# Side-chain swaps in an antibody Fv against a coil-containing protein

The target is a coil-containing protein, or possibly one domain of it: MRFELSQRVFRGKRMNHHQLEKDIQHLEHVISHISAEDRIPLSYWRNRIDSVSDAVRMPTQVNRIKRLNAALAALEERQKD

The starting Fv is: VH: QVQLVQSGAEVKKPGSSVKVSCKASGGTLSIAEVSWVRQAPGQGLEWMGWIYLLEVIINYAQKFQGRVIITADESSNTAYMELNSLKSEDTAVYYCAKDDKKKDKKKGEIISIPFAIWGQGTMVTVSS VL: DIVLTQTPLSLPVSLGDQASISCRSSQSLVDSKGNNYLHWYLQKPGQSPKLLIYKASNRLSGVPDRFSGSGSGTDFTLKISRVEAEDLGVYFCSQATRDYPDTFGAGTKLELK

Here is the predicted structure of the unmutated complex.
Amino acid sequence: MRFELSQRVFRGKRMNHHQLEKDIQHLEHVISHISAEDRIPLSYWRNRIDSVSDAVRMPTQVNRIKRLNAALAALEERQKD
Amino acid sequence: QVQLVQSGAEVKKPGSSVKVSCKASGGTLSIAEVSWVRQAPGQGLEWMGWIYLLEVIINYAQKFQGRVIITADESSNTAYMELNSLKSEDTAVYYCAKDDKKKDKKKGEIISIPFAIWGQGTMVTVSS
Amino acid sequence: DIVLTQTPLSLPVSLGDQASISCRSSQSLVDSKGNNYLHWYLQKPGQSPKLLIYKASNRLSGVPDRFSGSGSGTDFTLKISRVEAEDLGVYFCSQATRDYPDTFGAGTKLELK
Repeated sequence: MRFELSQRVFRGKRMNHHQLEKDIQHLEHVISHISAEDRIPLSYWRNRIDSVSDAVRMPTQVNRIKRLNAALAALEERQKD
Repeated sequence: QVQLVQSGAEVKKPGSSVKVSCKASGGTLSIAEVSWVRQAPGQGLEWMGWIYLLEVIINYAQKFQGRVIITADESSNTAYMELNSLKSEDTAVYYCAKDDKKKDKKKGEIISIPFAIWGQGTMVTVSS
Repeated sequence: DIVLTQTPLSLPVSLGDQASISCRSSQSLVDSKGNNYLHWYLQKPGQSPKLLIYKASNRLSGVPDRFSGSGSGTDFTLKISRVEAEDLGVYFCSQATRDYPDTFGAGTKLELK
């Protein structure tokens, strides 16, 4: 009973971490190419990063999200002058 | 250098559809904004819409809403424009165009330059 | 829609002349930082448009320095200090803001007298 429950929970968390990892990798790729002049507004990317941030629990992913937030915040600050 | 190569000329009957392809070489479309712009013979340029490939974000000019479908295939590095219910006034050269992004060395900011890189154009002739 | 009005529609010149082309926008194209989202293109016969100047006054790399852009807000000018044969063709201004659709001027044909 405990062995079967443990494996099901482990597999579910592994699938969630793989999907979340792909999303973080995507955002890390995109963030280096974003401009405040893009047709896609910075608020779109803010919402994307916030959504991933709400789901993240792994320490290494949390640190990567912090770096994404810092990069986006720098762009948002430049947009203000 | 990124180059955009479009599919060949097409002759179509009224009421039919055309699908024009735009393949990038020397770079990826995955982070690009790709626009479709047409030019009727002896006329100016008319924007039809654009796509941002990876997020699948699409905007159409209201004039073409319901007739135009803009898509992309990241694996083949190709964007597409399909125009349905063709009329004789749809006779034009159809262009794909993408933005270019440059890093401003002084400020370290990325600037975006729209319509910086153009395909060679695809002539679509609609006649009975 | 943002209307871009180019004048003149036809500009006959002799080689070596100075040429001046105007583009006027129905709405301001300048943002709070002073960026003007107005761009200039040259289309030679049988070719696609080619970018010359972006954001009103910035020459694209490889564009000769005889081309210059100026203006802000609603009124913009492209100047060619000494026209050469390779400069002949149709010049377009464009705007690409988040106010869809993107629009183009009707064009100015630079041609020999």

Numbering is sequential along each chain. HC and LC mark the binder's heavy and light chains, and unmarked residues are the target's. All structures and binding outcomes here are computed, not measured.

The site centres on a charged loop bearing S35, E37, D38, R39 and I40. Flanking helices contribute H26, H29 and H33 on one side and Y44, W45 and R48 on the other, while R78 to D81 form a C-terminal patch. Each variant is built on, and compared with, the best design so far, called the incumbent.

## 1. LC K55→L

LC K55, in CDR-L2, forms a salt bridge with E37. With leucine there, the Fv is a looser predicted binder than the incumbent. No reliable pose emerges, but losing the charge pair is a plausible cause.

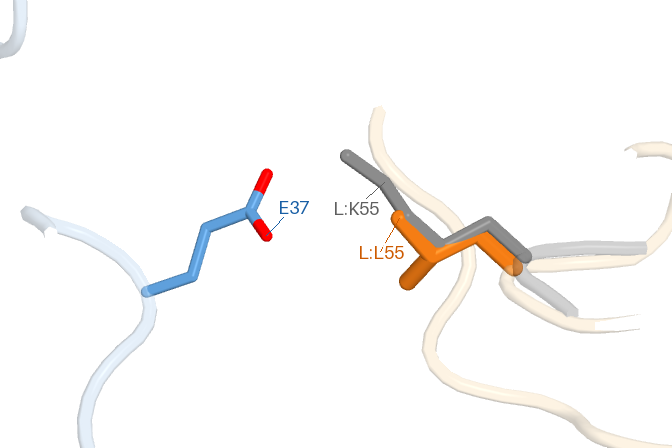
LC K55→L beside E37, with the old side chain gray, the new one orange and the target blue. In every panel, a dashed line is a polar contact in that particular model; the description keeps to bonds found in a majority of the models.

## 2. HC I31→N/E55→N/K107→D

HC I31 rests on H33, and HC K107 grazes R78. HC E55 pairs with R48, hydrogen-bonds to H26 and Y44, and lies against Y44 and W45. The variant's predicted affinity decreases. Its placement is too uncertain for contacts to implicate any one swap.

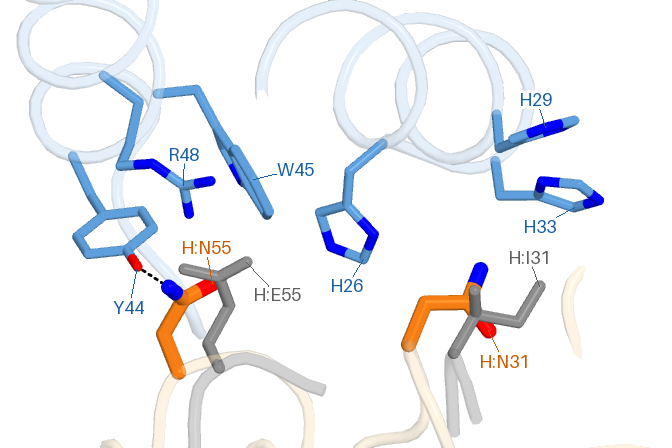
HC I31→N/E55→N with H26, H33, Y44, W45 and R48.

## 3. HC E33→T/E55→N/I111→F

HC E33 pairs with R39 near the like-charged D38, HC E55 pairs with R48, and HC I111 leans on E37. When these swaps are applied, binding should persist about unchanged. Both salt bridges go, and HC F111 only brushes the loop. New hydrogen bonds, including HC N55 to R48, and a bridge from HC D99 to R39 may compensate.

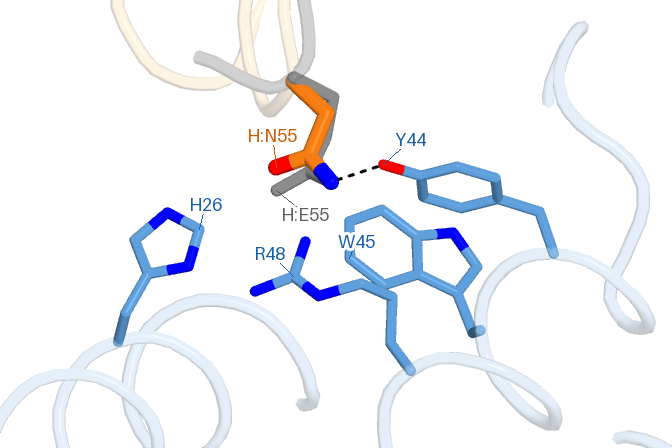
HC E55→N among H26, Y44, W45 and R48.

## 4. HC I57→L

HC I57, in CDR-H2, lies against I40 and Y44. With leucine on the binder, computed affinity roughly matches the incumbent's. The similarly hydrophobic isomer keeps both contacts and reaches L5, apparently without benefit. The starting design remains the incumbent.

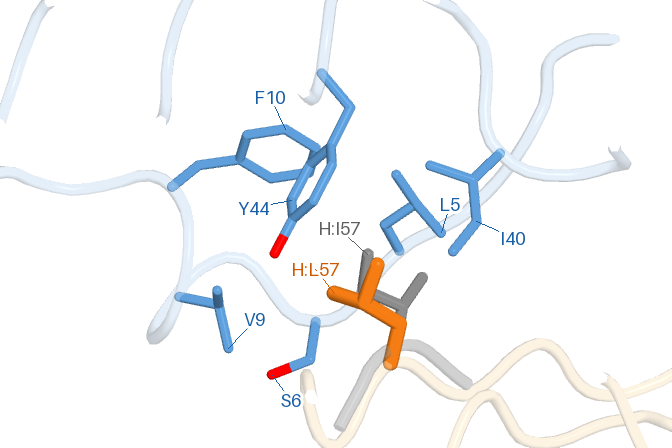
HC I57→L near L5, I40 and Y44.

## 5. LC A96→Q

LC A96, in CDR-L3, only skims R39. For this variant, the interface is predicted to bind better, and it becomes the incumbent. Glutamine also only skims R39, so its own contacts do not explain the gain. Elsewhere, HC K101 gains a hydrogen bond to the H33 backbone and LC Y100 loses its packing against R39.

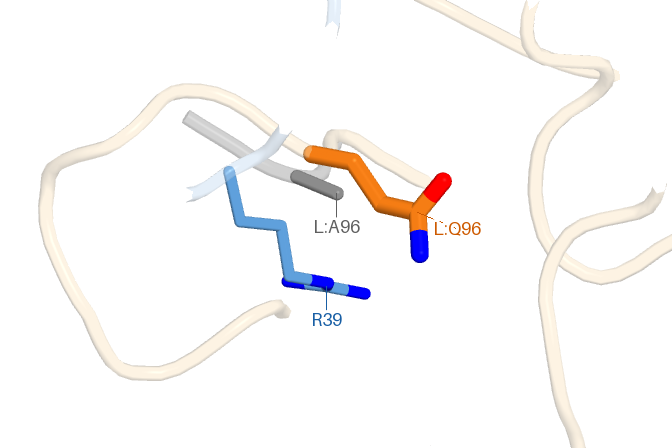
LC A96→Q beside R39.

## 6. HC L54→A/S112→V

HC L54 and HC S112 hydrogen-bond through their backbones to H26 and E37 respectively, and the serine also bonds to D38. The result is a tighter predicted binder, and both swaps carry forward. The backbone bonds survive, while valine trades the D38 bond for packing against E37. That packing may help, though the alanine's share cannot be separated.

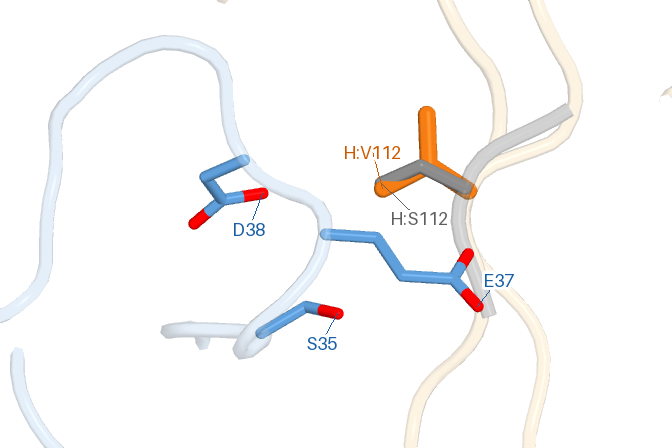
HC S112→V with S35, E37 and D38.

## 7. HC V112→T/LC K33→R

HC V112 lies against E37, while LC K33 bonds to the R78 backbone and touches Q79 and K80. The variant's modelled affinity decreases. Threonine bonds to S35 and D38 but gives up the E37 packing, and arginine retains only Q79. Either loss could outweigh the added hydrogen bonds.

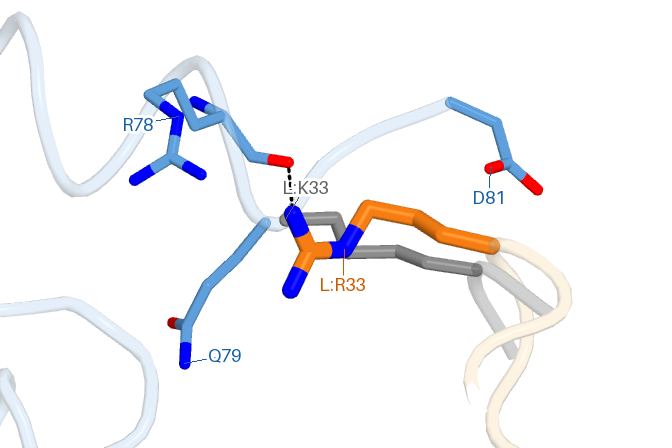
LC K33→R with R78, Q79 and D81.

## 8. HC I57→R/LC S32→R/LC Y100→I

HC I57 covers I40 and Y44, LC S32 hydrogen-bonds to D81, and LC Y100 rests on R39. With these swaps applied, binding is expected to weaken. HC R57 keeps its neighbours and adds F3, but the D81 bond and the tyrosine's contact disappear. Those losses, or a charge on a hydrophobic patch, may be responsible.

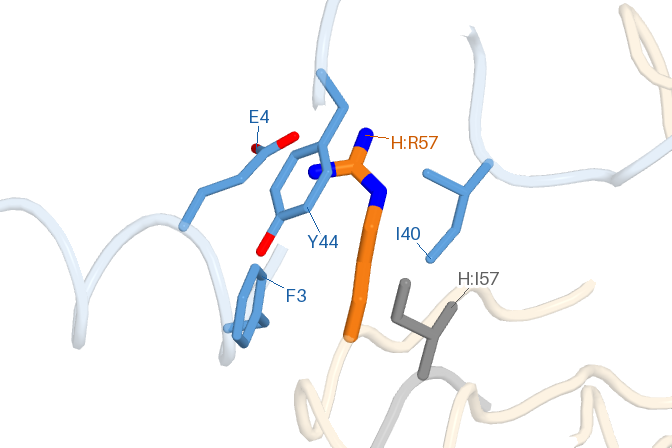
HC I57→R near F3, I40 and Y44.

## 9. HC E55→D

HC E55, in CDR-H2, engages H26, Y44, W45 and R48. With the shorter acid, predicted affinity about matches the incumbent's, and the swap is not kept. Aspartate loses W45 but preserves the hydrogen bonds and the R48 salt bridge, which seems sufficient.

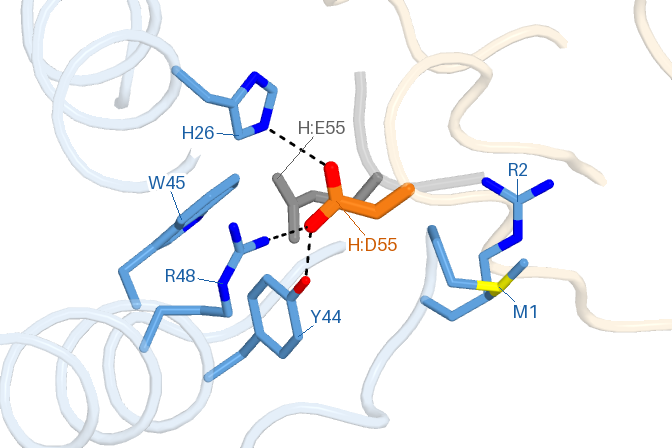
HC E55→D among H26, Y44, W45 and R48.

## 10. HC Y52→L/K101→S

HC Y52 sits against I40 and W45, while HC K101 pairs with D38 and bonds to the H33 backbone. For this variant, the modelled interface binds far worse. Leucine reaches only I40, and serine makes no lasting contact. The aromatic packing, the charge pair or both probably anchor the complex.

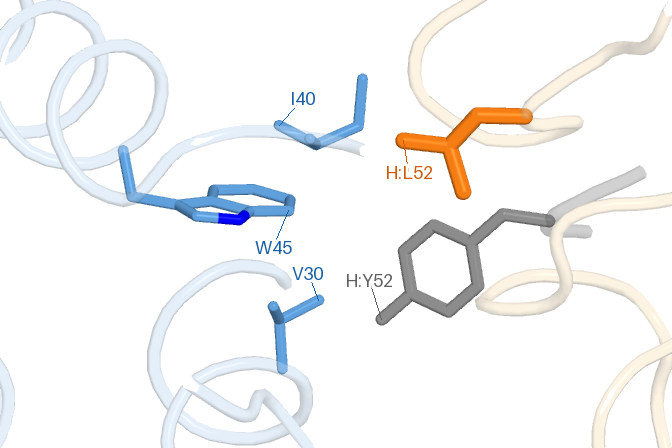
HC Y52→L with V30, I40 and W45.

## 11. HC S30→D/HC V112→H/LC Y100→R

HC S30 grazes H29, HC V112 meets E37, and LC Y100 meets R39. The resulting Fv is predicted to be about as tight a binder as the incumbent, which stays. Aspartate hydrogen-bonds to H29, and histidine keeps the E37 packing while bonding to D38. LC R100 leaves R39, perhaps through charge repulsion, which may cancel any gain.

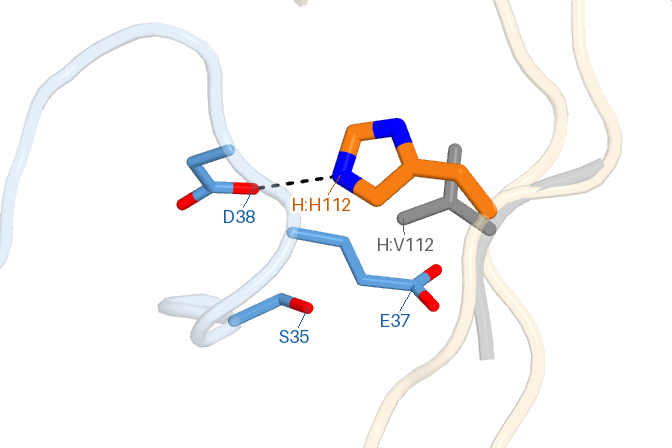
HC V112→H with S35, E37 and D38.

## 12. LC K33→R

LC K33, in CDR-L1, holds the R78 backbone and touches Q79 and K80. The variant's computed affinity is maintained, and the incumbent stands. Arginine preserves the charge and the backbone bond, lying along R78, Q79 and D81. This suggests that variant 7 suffers from HC V112→T, alone or in combination.

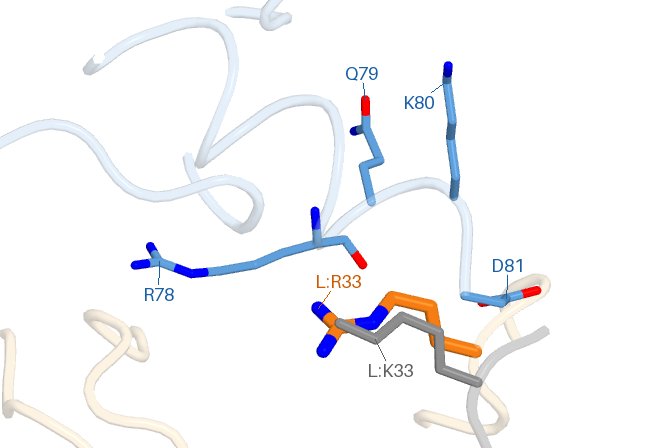
LC K33→R beside R78, Q79, K80 and D81.

## 13. HC S30→D/I31→T/I110→L

In CDR-H1, HC S30 grazes H29 and HC I31 covers H29 and H33. In CDR-H3, HC I110 lies against H33 and S35. When these swaps are applied, binding is expected to strengthen, and all three carry forward. Aspartate hydrogen-bonds to H29, threonine keeps both histidines, and leucine retains H33 and the backbone bond to S35. The H29 bond may contribute, although variant 11 has it without net gain.

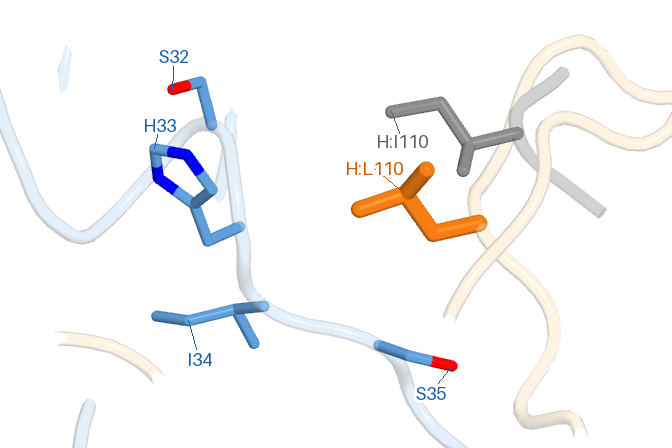
HC I110→L with S32, H33, I34 and S35.

## 14. LC K33→R/Y37→F

LC K33 binds the C-terminal patch, and LC Y37 just reaches E37. With both swaps on the binder, predicted affinity is level with the incumbent's, and neither is kept. Arginine retains the R78 backbone bond, and phenylalanine settles against E37, seemingly adding little.

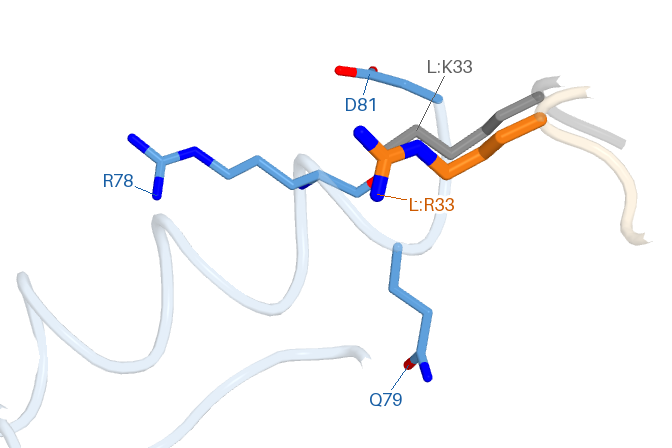
LC K33→R near R78, Q79 and D81.

## 15. HC P114→G/F115→L

In CDR-H3, HC P114 has no stable target contact and HC F115 brushes R39. For this variant, the interface is predicted to bind no differently, leaving the incumbent in place. Both replacements remain peripheral, which probably explains the tolerance.

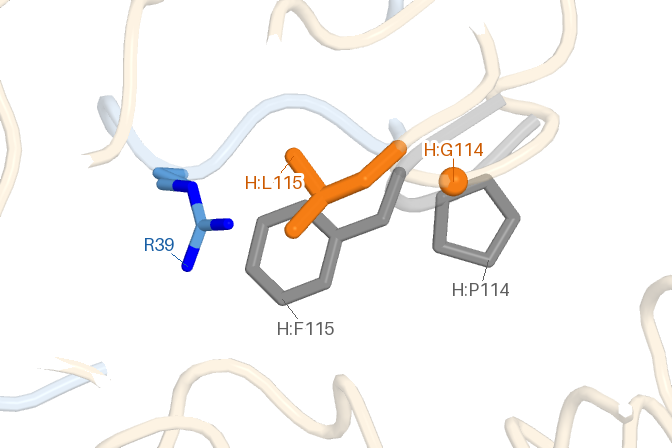
HC P114→G/F115→L with R39.

## 16. HC F115→L/LC K33→R/LC T97→I

HC F115 brushes R39, LC K33 bonds to the R78 backbone, and LC T97 has no regular target partner. The result is about as tight a predicted binder as the incumbent and is not adopted. None of the new side chains engages firmly. R39 loses its bridge to HC E33 but gains contacts with HC S35 and LC Q96, possibly in compensation.

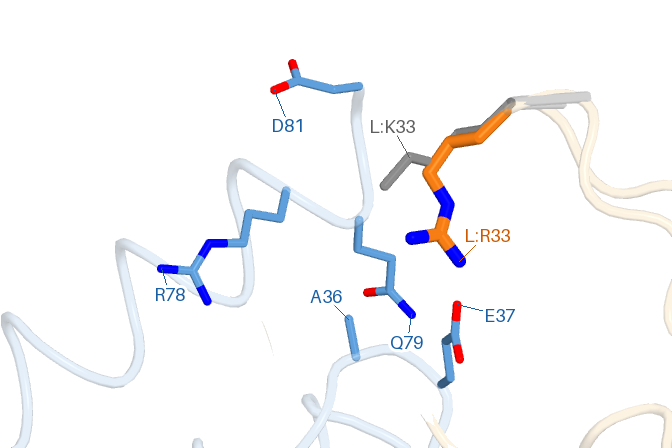
LC K33→R with A36, R78, Q79 and D81.

## What the predictions favor

The best design carries HC S30→D/I31→T/L54→A/I110→L/S112→V and LC A96→Q. It is predicted to bind far better than the start, with moderate confidence in the modelled interface.

Its sequence is: VH: QVQLVQSGAEVKKPGSSVKVSCKASGGTLDTAEVSWVRQAPGQGLEWMGWIYLAEVIINYAQKFQGRVIITADESSNTAYMELNSLKSEDTAVYYCAKDDKKKDKKKGELIVIPFAIWGQGTMVTVSS VL: DIVLTQTPLSLPVSLGDQASISCRSSQSLVDSKGNNYLHWYLQKPGQSPKLLIYKASNRLSGVPDRFSGSGSGTDFTLKISRVEAEDLGVYFCSQQTRDYPDTFGAGTKLELK

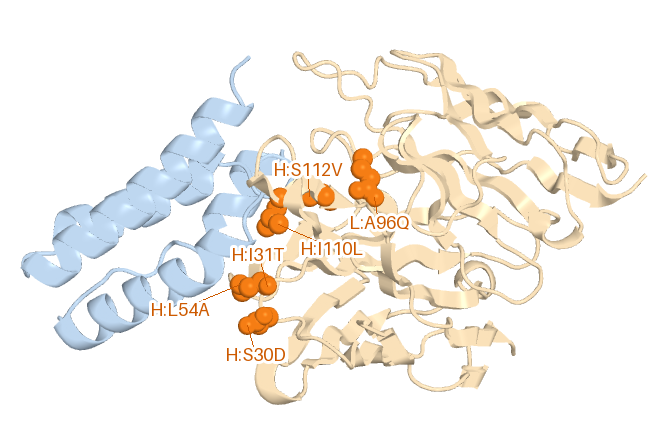
The final complex, with the target pale blue, the binder pale orange and the changed side chains as orange spheres.

The predictions favor complementary charges around the target loop: LC K55 for E37, HC K101 for D38, and acids such as HC E33 and LC D102 for R39. The neighbouring I40, Y44 and W45 surface suits aromatic HC W50 and HC Y52, an aliphatic residue at HC 57, and either acid at HC 55 to meet R48.

They also favor backbone bonds from HC 110 and HC 112 to the loop, with a side chain at HC 112 that lies against E37. Glutamine at LC 96 is the only gain isolated to one swap. HC A54 with HC V112, and HC D30 with HC T31 and HC L110, are supported only as sets. LC 33 accepts lysine or arginine.

The changes to avoid are replacing LC K55 with leucine and, above all, removing the HC Y52 ring and the HC K101 charge together. Threonine at HC 112 and arginine at HC 57 are also suspect, though each appears only alongside other swaps.